The binder covers a mostly helical surface of a DUF3135 domain-containing protein from Vibrio, where hydrophobic side chains lie among polar and charged ones. It is a 76-residue minibinder that meets this surface with its strands and loops. All structures and binding outcomes described here come from computation, not measurement.

Target sequence: MTDAVFKEMQASMKALNRAAQSAIGDEQFEIREQQHELFMRLDRWVLAKSDKSSSEVAIAIELLKQQQNVAIEAEEALDSHAKLLKISKKVIEAIDKILDAVS

Starting binder sequence: DNDYTIKYKTYDVDGNTLALRLIPDEDNLFVAVSRDGKDLGYVMYDKHEKTVMFGLSGLSKSAIDKLIEFVKEQAQ

The predicted pose of the binder on its target:
């Protein structure tokens, strides 16, 4: 069975990349920072032996999908970048909650 | 269930010795890149679109281009 969080993290990396390509200046830099933050969690996720069936996993998947949708909005509308950064931080927090619980 | 077959490689380029962690997936090849234990970033190759994305620091454009070509070769 394919790891859904892993698949959604990769999709979010691609969506963030496209949004960053359409942005400039500080907005682009902030999106690139979120790409790096997500990459670090993707790497840790693959190496960690974690229970992937918890309710926290379902929340992370939902937030990742929301991030992807907001990134598409940000590609098309410049005023959506703040919304993208806000959801991206929630994604990182949700993933960190799972990863930090695995010692 | 799914098993991540993580591959570890050393890649020498333009005087850099890079440690690569290759994380294959059915759709992408994801590569974490480090040098002397320090994280330099990543390369991600989309096997279907044949496109690459990356976020790397501490490497020249020449080294990055060569690394990208190596990653494409690893993916097929």
């Amino acid at each position: 069975m394919t790891d859904a969080v892993f698949k959604e993290m990769q999709a979010s990396m691609k969506a963030l990349n496209r949004a960053a390509q359409s942005a400039i200046g500080d907005e682009q830099f902030e999106i690139r920072e979120q790409q790096h933050e997500l990459f670090m969690r993707l790497d840790r996720w693959v190496l960690a032996k974690s229970d992937k069936s918890s309710s926290e996993v379902a929340i992370a998947i939902e937030l990742l999908k929301q991030q992807q949708n907001v990134a598409i909005e940000a590609e098309e509308a410049l005023d959506s970048h703040a919304k993208l950064l806000k959801i991206s931080k929630k994604v990182i927090e949700a993933i960190d909650k799972i990863l930090d619980a695995v010692s | 269930d799914n098993d991540y077959t993580i591959k570890y490689k050393t890649y020498d380029v333009d005087g850099n010795t890079l440690a690569l962690r290759l994380i294959p997936d059915e759709d992408n090849l994801f590569v974490a890149v480090s040098r002397d234990g320090k994280d330099l970033g990543y390369v991600m190759y989309d096997k279907h679109e044949k496109t690459v994305m990356f976020g790397l620091s501490g490497l020249s454009k020449s080294a990055i281009d060569k690394l990208i070509e190596f990653v494409k070769e690893q993916a097929q």

Each design makes one substitution in the template, meaning the best binder so far, and is compared with it.

## Design 1: Y4F

What does Y4F do in a loop near the binder's N-terminus?

It is predicted to strengthen binding. The tyrosine hydrogen-bonds to target D3 and rests against D3, F6 and V46. Phenylalanine gives up the hydrogen bond, keeps the packing and also reaches target W45, which suggests that a purely nonpolar ring suits this patch. This design becomes the template.

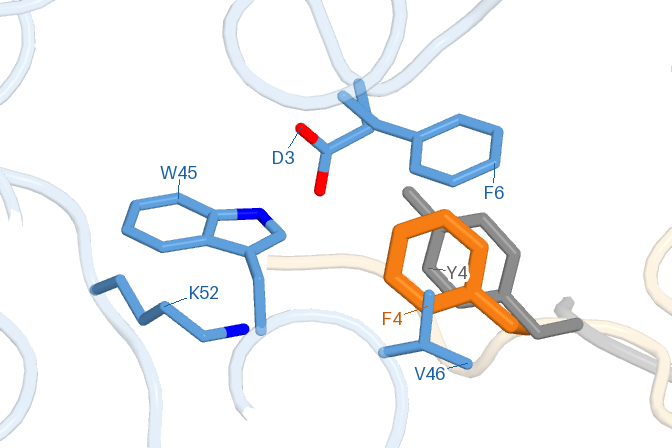
Y4F beside target D3, F6, W45, V46 and K52, with the old side chain gray, the new one orange and target residues blue. Dashes in these pictures mark polar contacts in a single prediction; the discussion ignores those that don't recur across predictions.

## Design 2: E69A

How does E69A, in the binder's helix, compare?

Predicted affinity is about the same. Neither side chain keeps contact with the target. Elsewhere, binder D39 comes near the like-charged target D43, with no evident net cost. The template keeps E69.

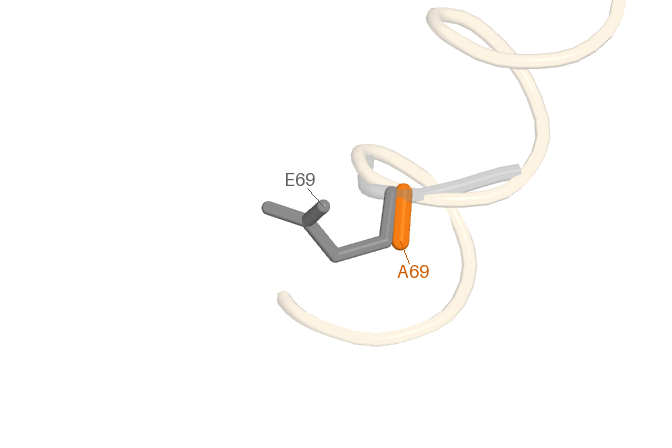
E69A, with no target residue near enough to draw.

## Design 3: F4L

What happens when F4L puts leucine in the binder's N-terminal loop?

The design is predicted to bind worse. Leucine still lies against target D3, F6 and V46 but loses W45. Both side chains are hydrophobic, so the ring's reach or flat shape probably makes the difference. F4 stays.

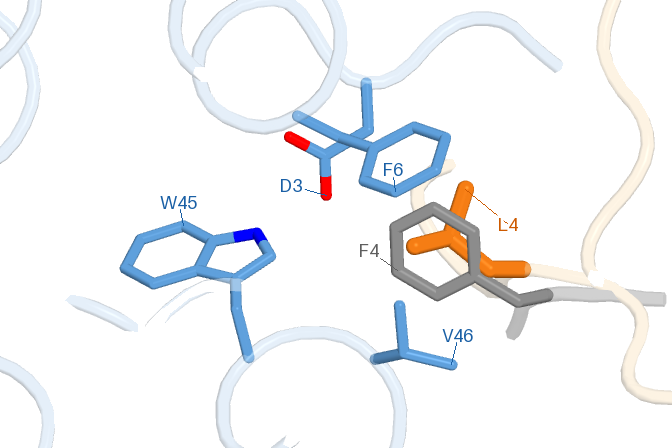
F4L with target D3, F6, W45 and V46.

## Design 4: F54Y

What comes of adding a hydroxyl through F54Y, in the binder's fifth strand?

The design scores about level with the template and is not carried forward. Neither ring steadily engages the target, so the hydroxyl has no evident partner there.

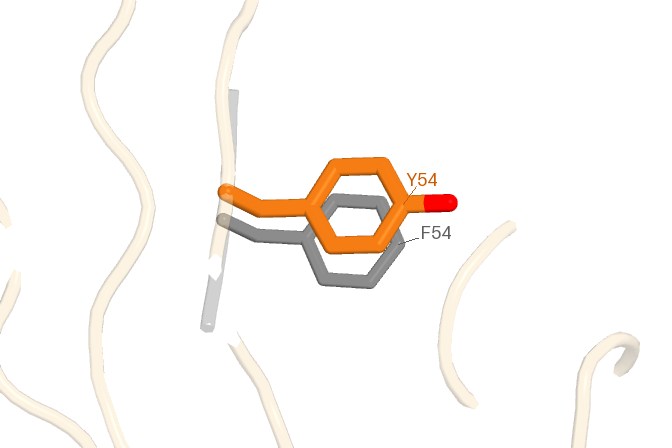
F54Y, with no target residue close enough to show.

## Design 5: Y42W

How does the binder fare with Y42W in its fourth strand?

The modelled interaction is about as strong as before. Tyrosine sits against target M13 and F39, and tryptophan adds Q35. Elsewhere, binder D27 gains a salt bridge to target K7, binder A32 meets target F39, and binder D39 hydrogen-bonds to target H36, while binder M53 loses target M13. The larger ring seems to fit, but the added contacts bring no net advantage, and Y42 remains.

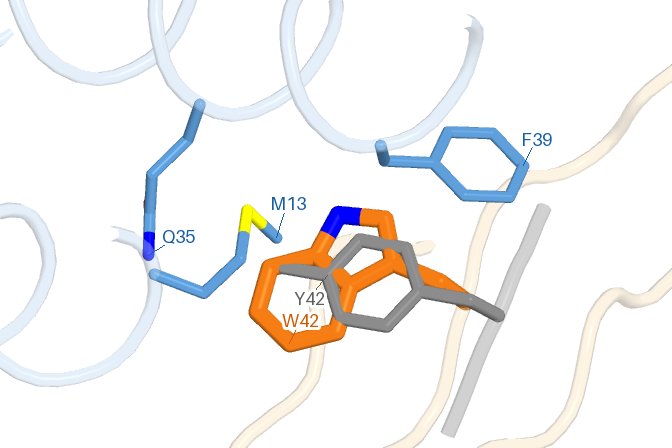
Y42W with target M13, Q35 and F39.

## Design 6: M44Y

What is the effect of M44Y, further along the same strand?

Predicted affinity is lower. Methionine fits against target Q10, M13 and K14. Tyrosine keeps Q10 and K14 and adds a hydrogen bond to Q10, but it loses M13, and binder N28 stops packing against Q10. A flexible chain may follow this helix more closely than a rigid ring can. The template retains M44.

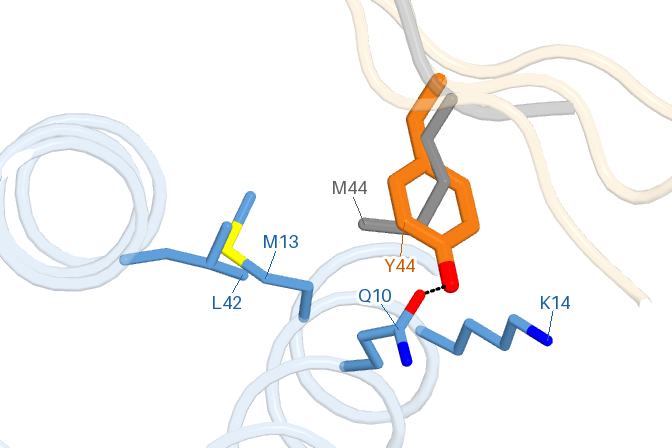
M44Y with target Q10, M13, K14 and L42.

## Design 7: F4V

Where does F4V, with valine in the binder's N-terminal loop, rank?

It scores below the template. Valine touches target M1 and V46 but gives up D3, F6 and W45, probably because it is too short to span the patch. Other contacts shift too: binder F30 gains target F6 and Q10, and binder A32 gains target F39, while binder N28 and M53 lose their packing against target Q10 and K14, respectively. F4 is kept.

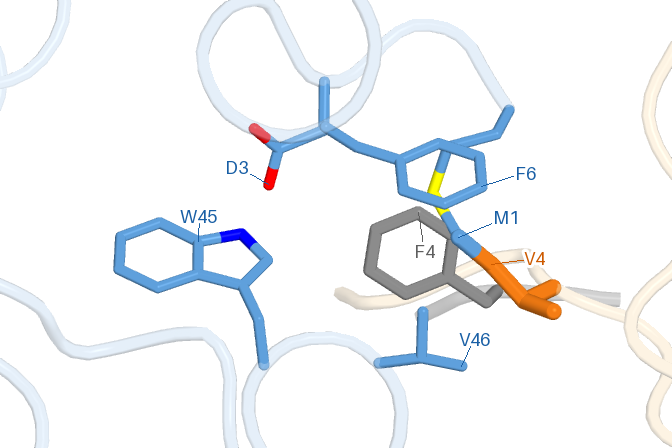
F4V with target M1, D3, F6, W45 and V46.

## Design 8: N2T

What does N2T do in the loop that begins the binder?

Predicted binding is essentially unchanged. Asparagine has no lasting target contact in the template, and threonine only grazes target M1. N2 stays in place.

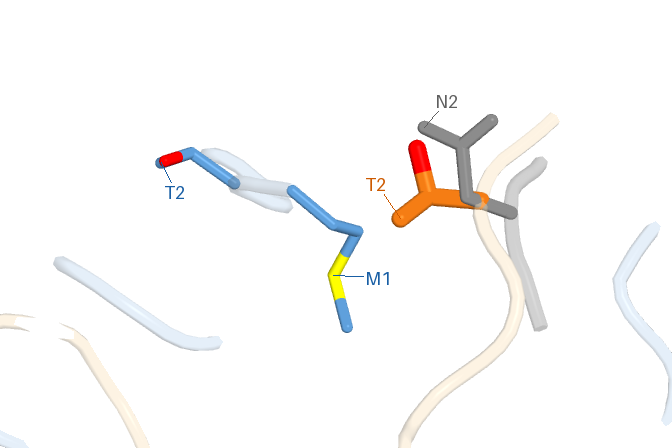
N2T with target M1 and T2.

## Design 9: R21Y

How does R21Y, in the binder's second strand, compare?

The design is predicted to bind far worse. Arginine forms a salt bridge with target D43 and leans against L47, whereas tyrosine holds no steady contact with the target. The likely reason is that a neutral ring cannot replace a long, flexible chain that carries positive charge to the aspartate. R21 is retained.

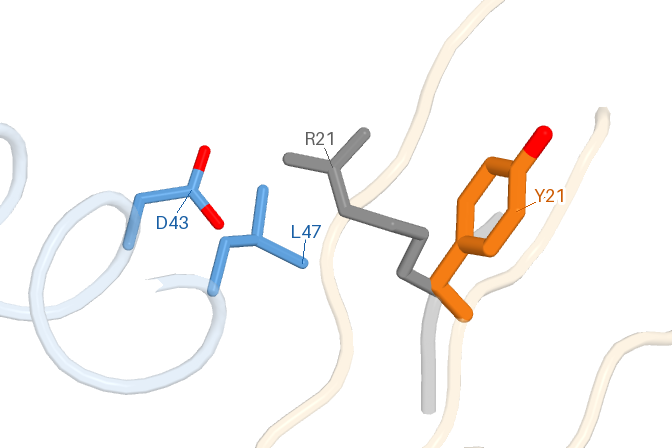
R21Y with target D43 and L47.

## Design 10: N2S

What happens with N2S, which places serine in the binder's opening loop?

The design scores much like the template. Where asparagine has no steady partner, serine just brushes target D3 and S50. As with threonine, such glancing contact seems to matter little, and the template is unchanged.

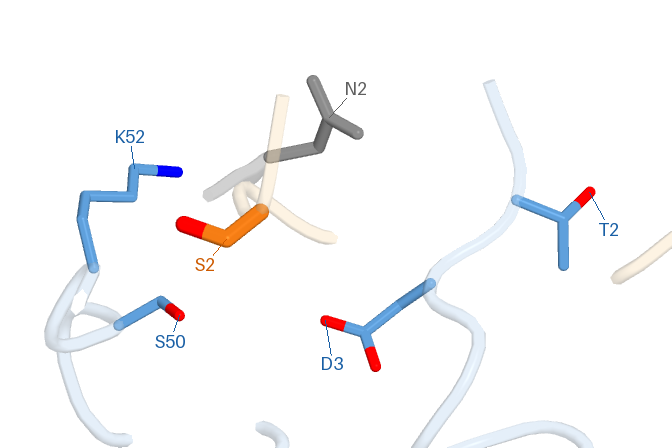
N2S with target T2, D3, S50 and K52.

## Design 11: E49G

What follows from E49G, in the loop between the binder's fourth and fifth strands?

Predicted affinity is far lower, and the variant cannot be placed on the target with confidence. The glutamate has no steady target contact, so lost contacts do not explain the result. Glycine may loosen the loop and unsettle the neighboring strands. The template keeps E49.

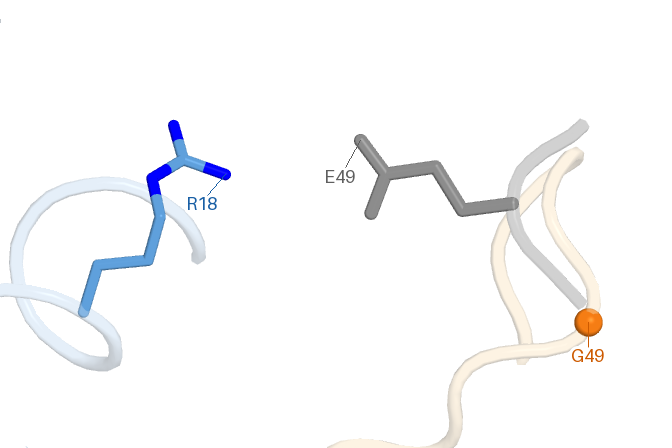
E49G laid onto the template's pose, with target R18.

## Design 12: Y42M

How does the binder respond to Y42M in its fourth strand?

The modelled interaction gets weaker. Methionine keeps the contact with target F39 but loses the one with M13. Since tyrosine and tryptophan reach both and perform alike, a broad aromatic face appears useful for bridging them. Y42 stays.

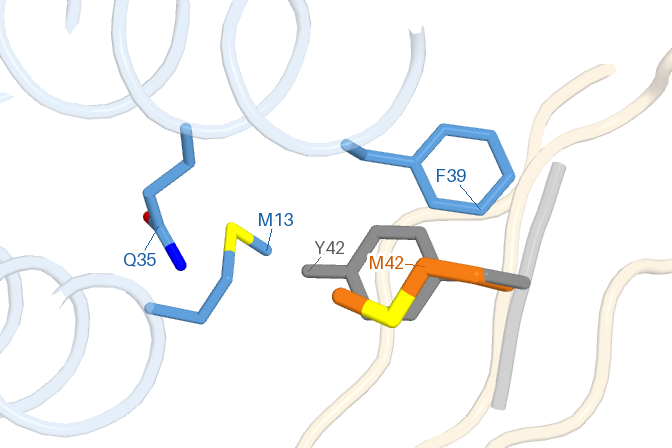
Y42M with target M13, Q35 and F39.

## Design 13: E49T

What does E49T do in the loop joining the binder's fourth and fifth strands?

Predicted affinity hardly moves, and E49 remains. Neither glutamate nor threonine stays in touch with the target. The charge therefore seems dispensable, which points toward backbone flexibility as the trouble with glycine.

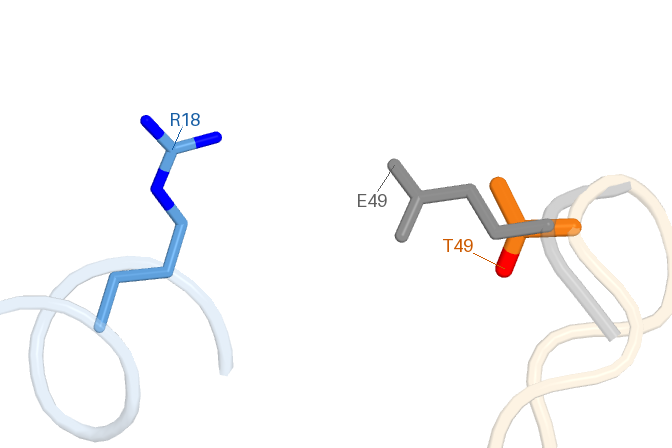
E49T with target R18.

## Design 14: G58Y

What is the effect of G58Y, in the loop after the binder's fifth strand?

The design is predicted to bind about as well as the template, which keeps G58. The position makes no lasting target contact with either residue, so the added ring appears tolerated but unused.

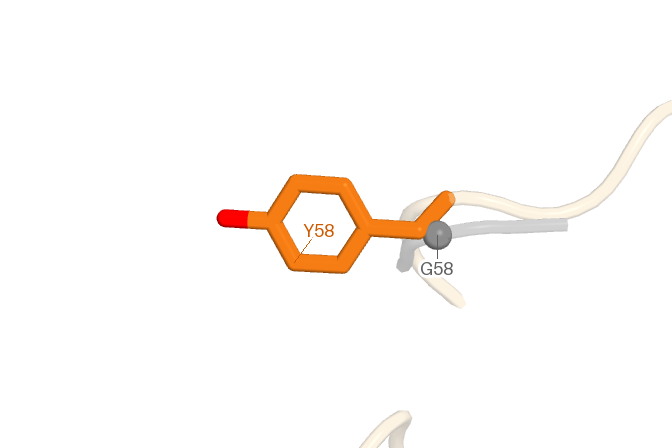
G58Y, with no target residue near enough to draw.

## Design 15: F30V

How does the binder fare with F30V in its third strand?

Predicted affinity is higher. Phenylalanine rests against target F39 and L42, while valine keeps F39, releases L42 and gains Q10. Binder A32 now meets target F39 too, and binder N28 no longer packs against target Q10. The smaller side chain may let the sheet settle closer, and its branched shape generally suits a strand. This design becomes the template.

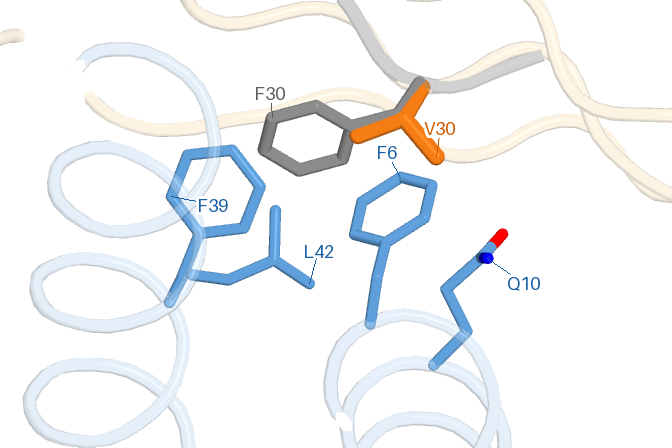
F30V with target F6, Q10, F39 and L42.

## Design 16: F54Y with V30

What does F54Y do in the fifth strand now that the template carries V30?

The modelled interaction stays about the same. As before, neither phenylalanine nor tyrosine holds a contact with the target, and F54 is kept.

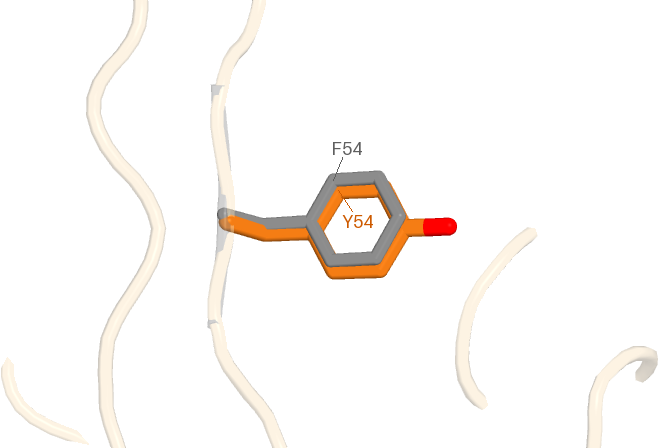
F54Y, with no target residue close enough to show.

## The resulting binder

The best design overall carries Y4F and F30V. It is predicted to bind far better than the starting binder, and its interface is modelled with confidence.

Final binder sequence: DNDFTIKYKTYDVDGNTLALRLIPDEDNLVVAVSRDGKDLGYVMYDKHEKTVMFGLSGLSKSAIDKLIEFVKEQAQ

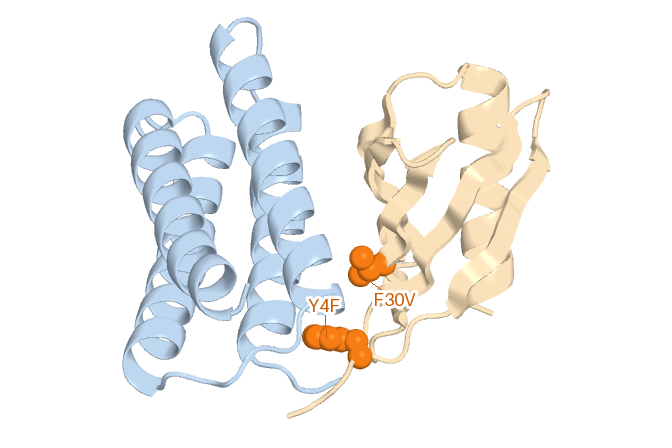
The whole final complex, with the target pale blue, the binder pale orange and the side chains changed by Y4F and F30V as orange spheres.

## What this target wants

The predictions favor nonpolar side chains sized to their sites. At binder position 4, phenylalanine spans target F6, W45 and V46 and scores above tyrosine, leucine and valine. At position 30, beside target F39, compact valine is preferred to phenylalanine. Position 42 favors an aromatic ring, tyrosine or tryptophan, across target M13 and F39, while position 44 favors methionine over tyrosine against target Q10 and M13.

They also favor arginine at binder position 21, paired with target D43. In the final model, binder D46 forms a salt bridge with target K14, and binder N28 hydrogen-bonds to target Q10 and K14. Binder I6 and I23 cover target V46, and binder M53 lies along target M13, K14 and N17. Apart from R21, these residues are not varied, so their value is inferred from contacts alone.

The substitutions tried at binder positions 2, 54, 58 and 69 make little predicted difference. The changes to avoid, by these predictions, are trading the rings at 4 and 42 for smaller nonaromatic side chains, placing tyrosine at 44 and, above all, replacing R21 with tyrosine or putting glycine at 49.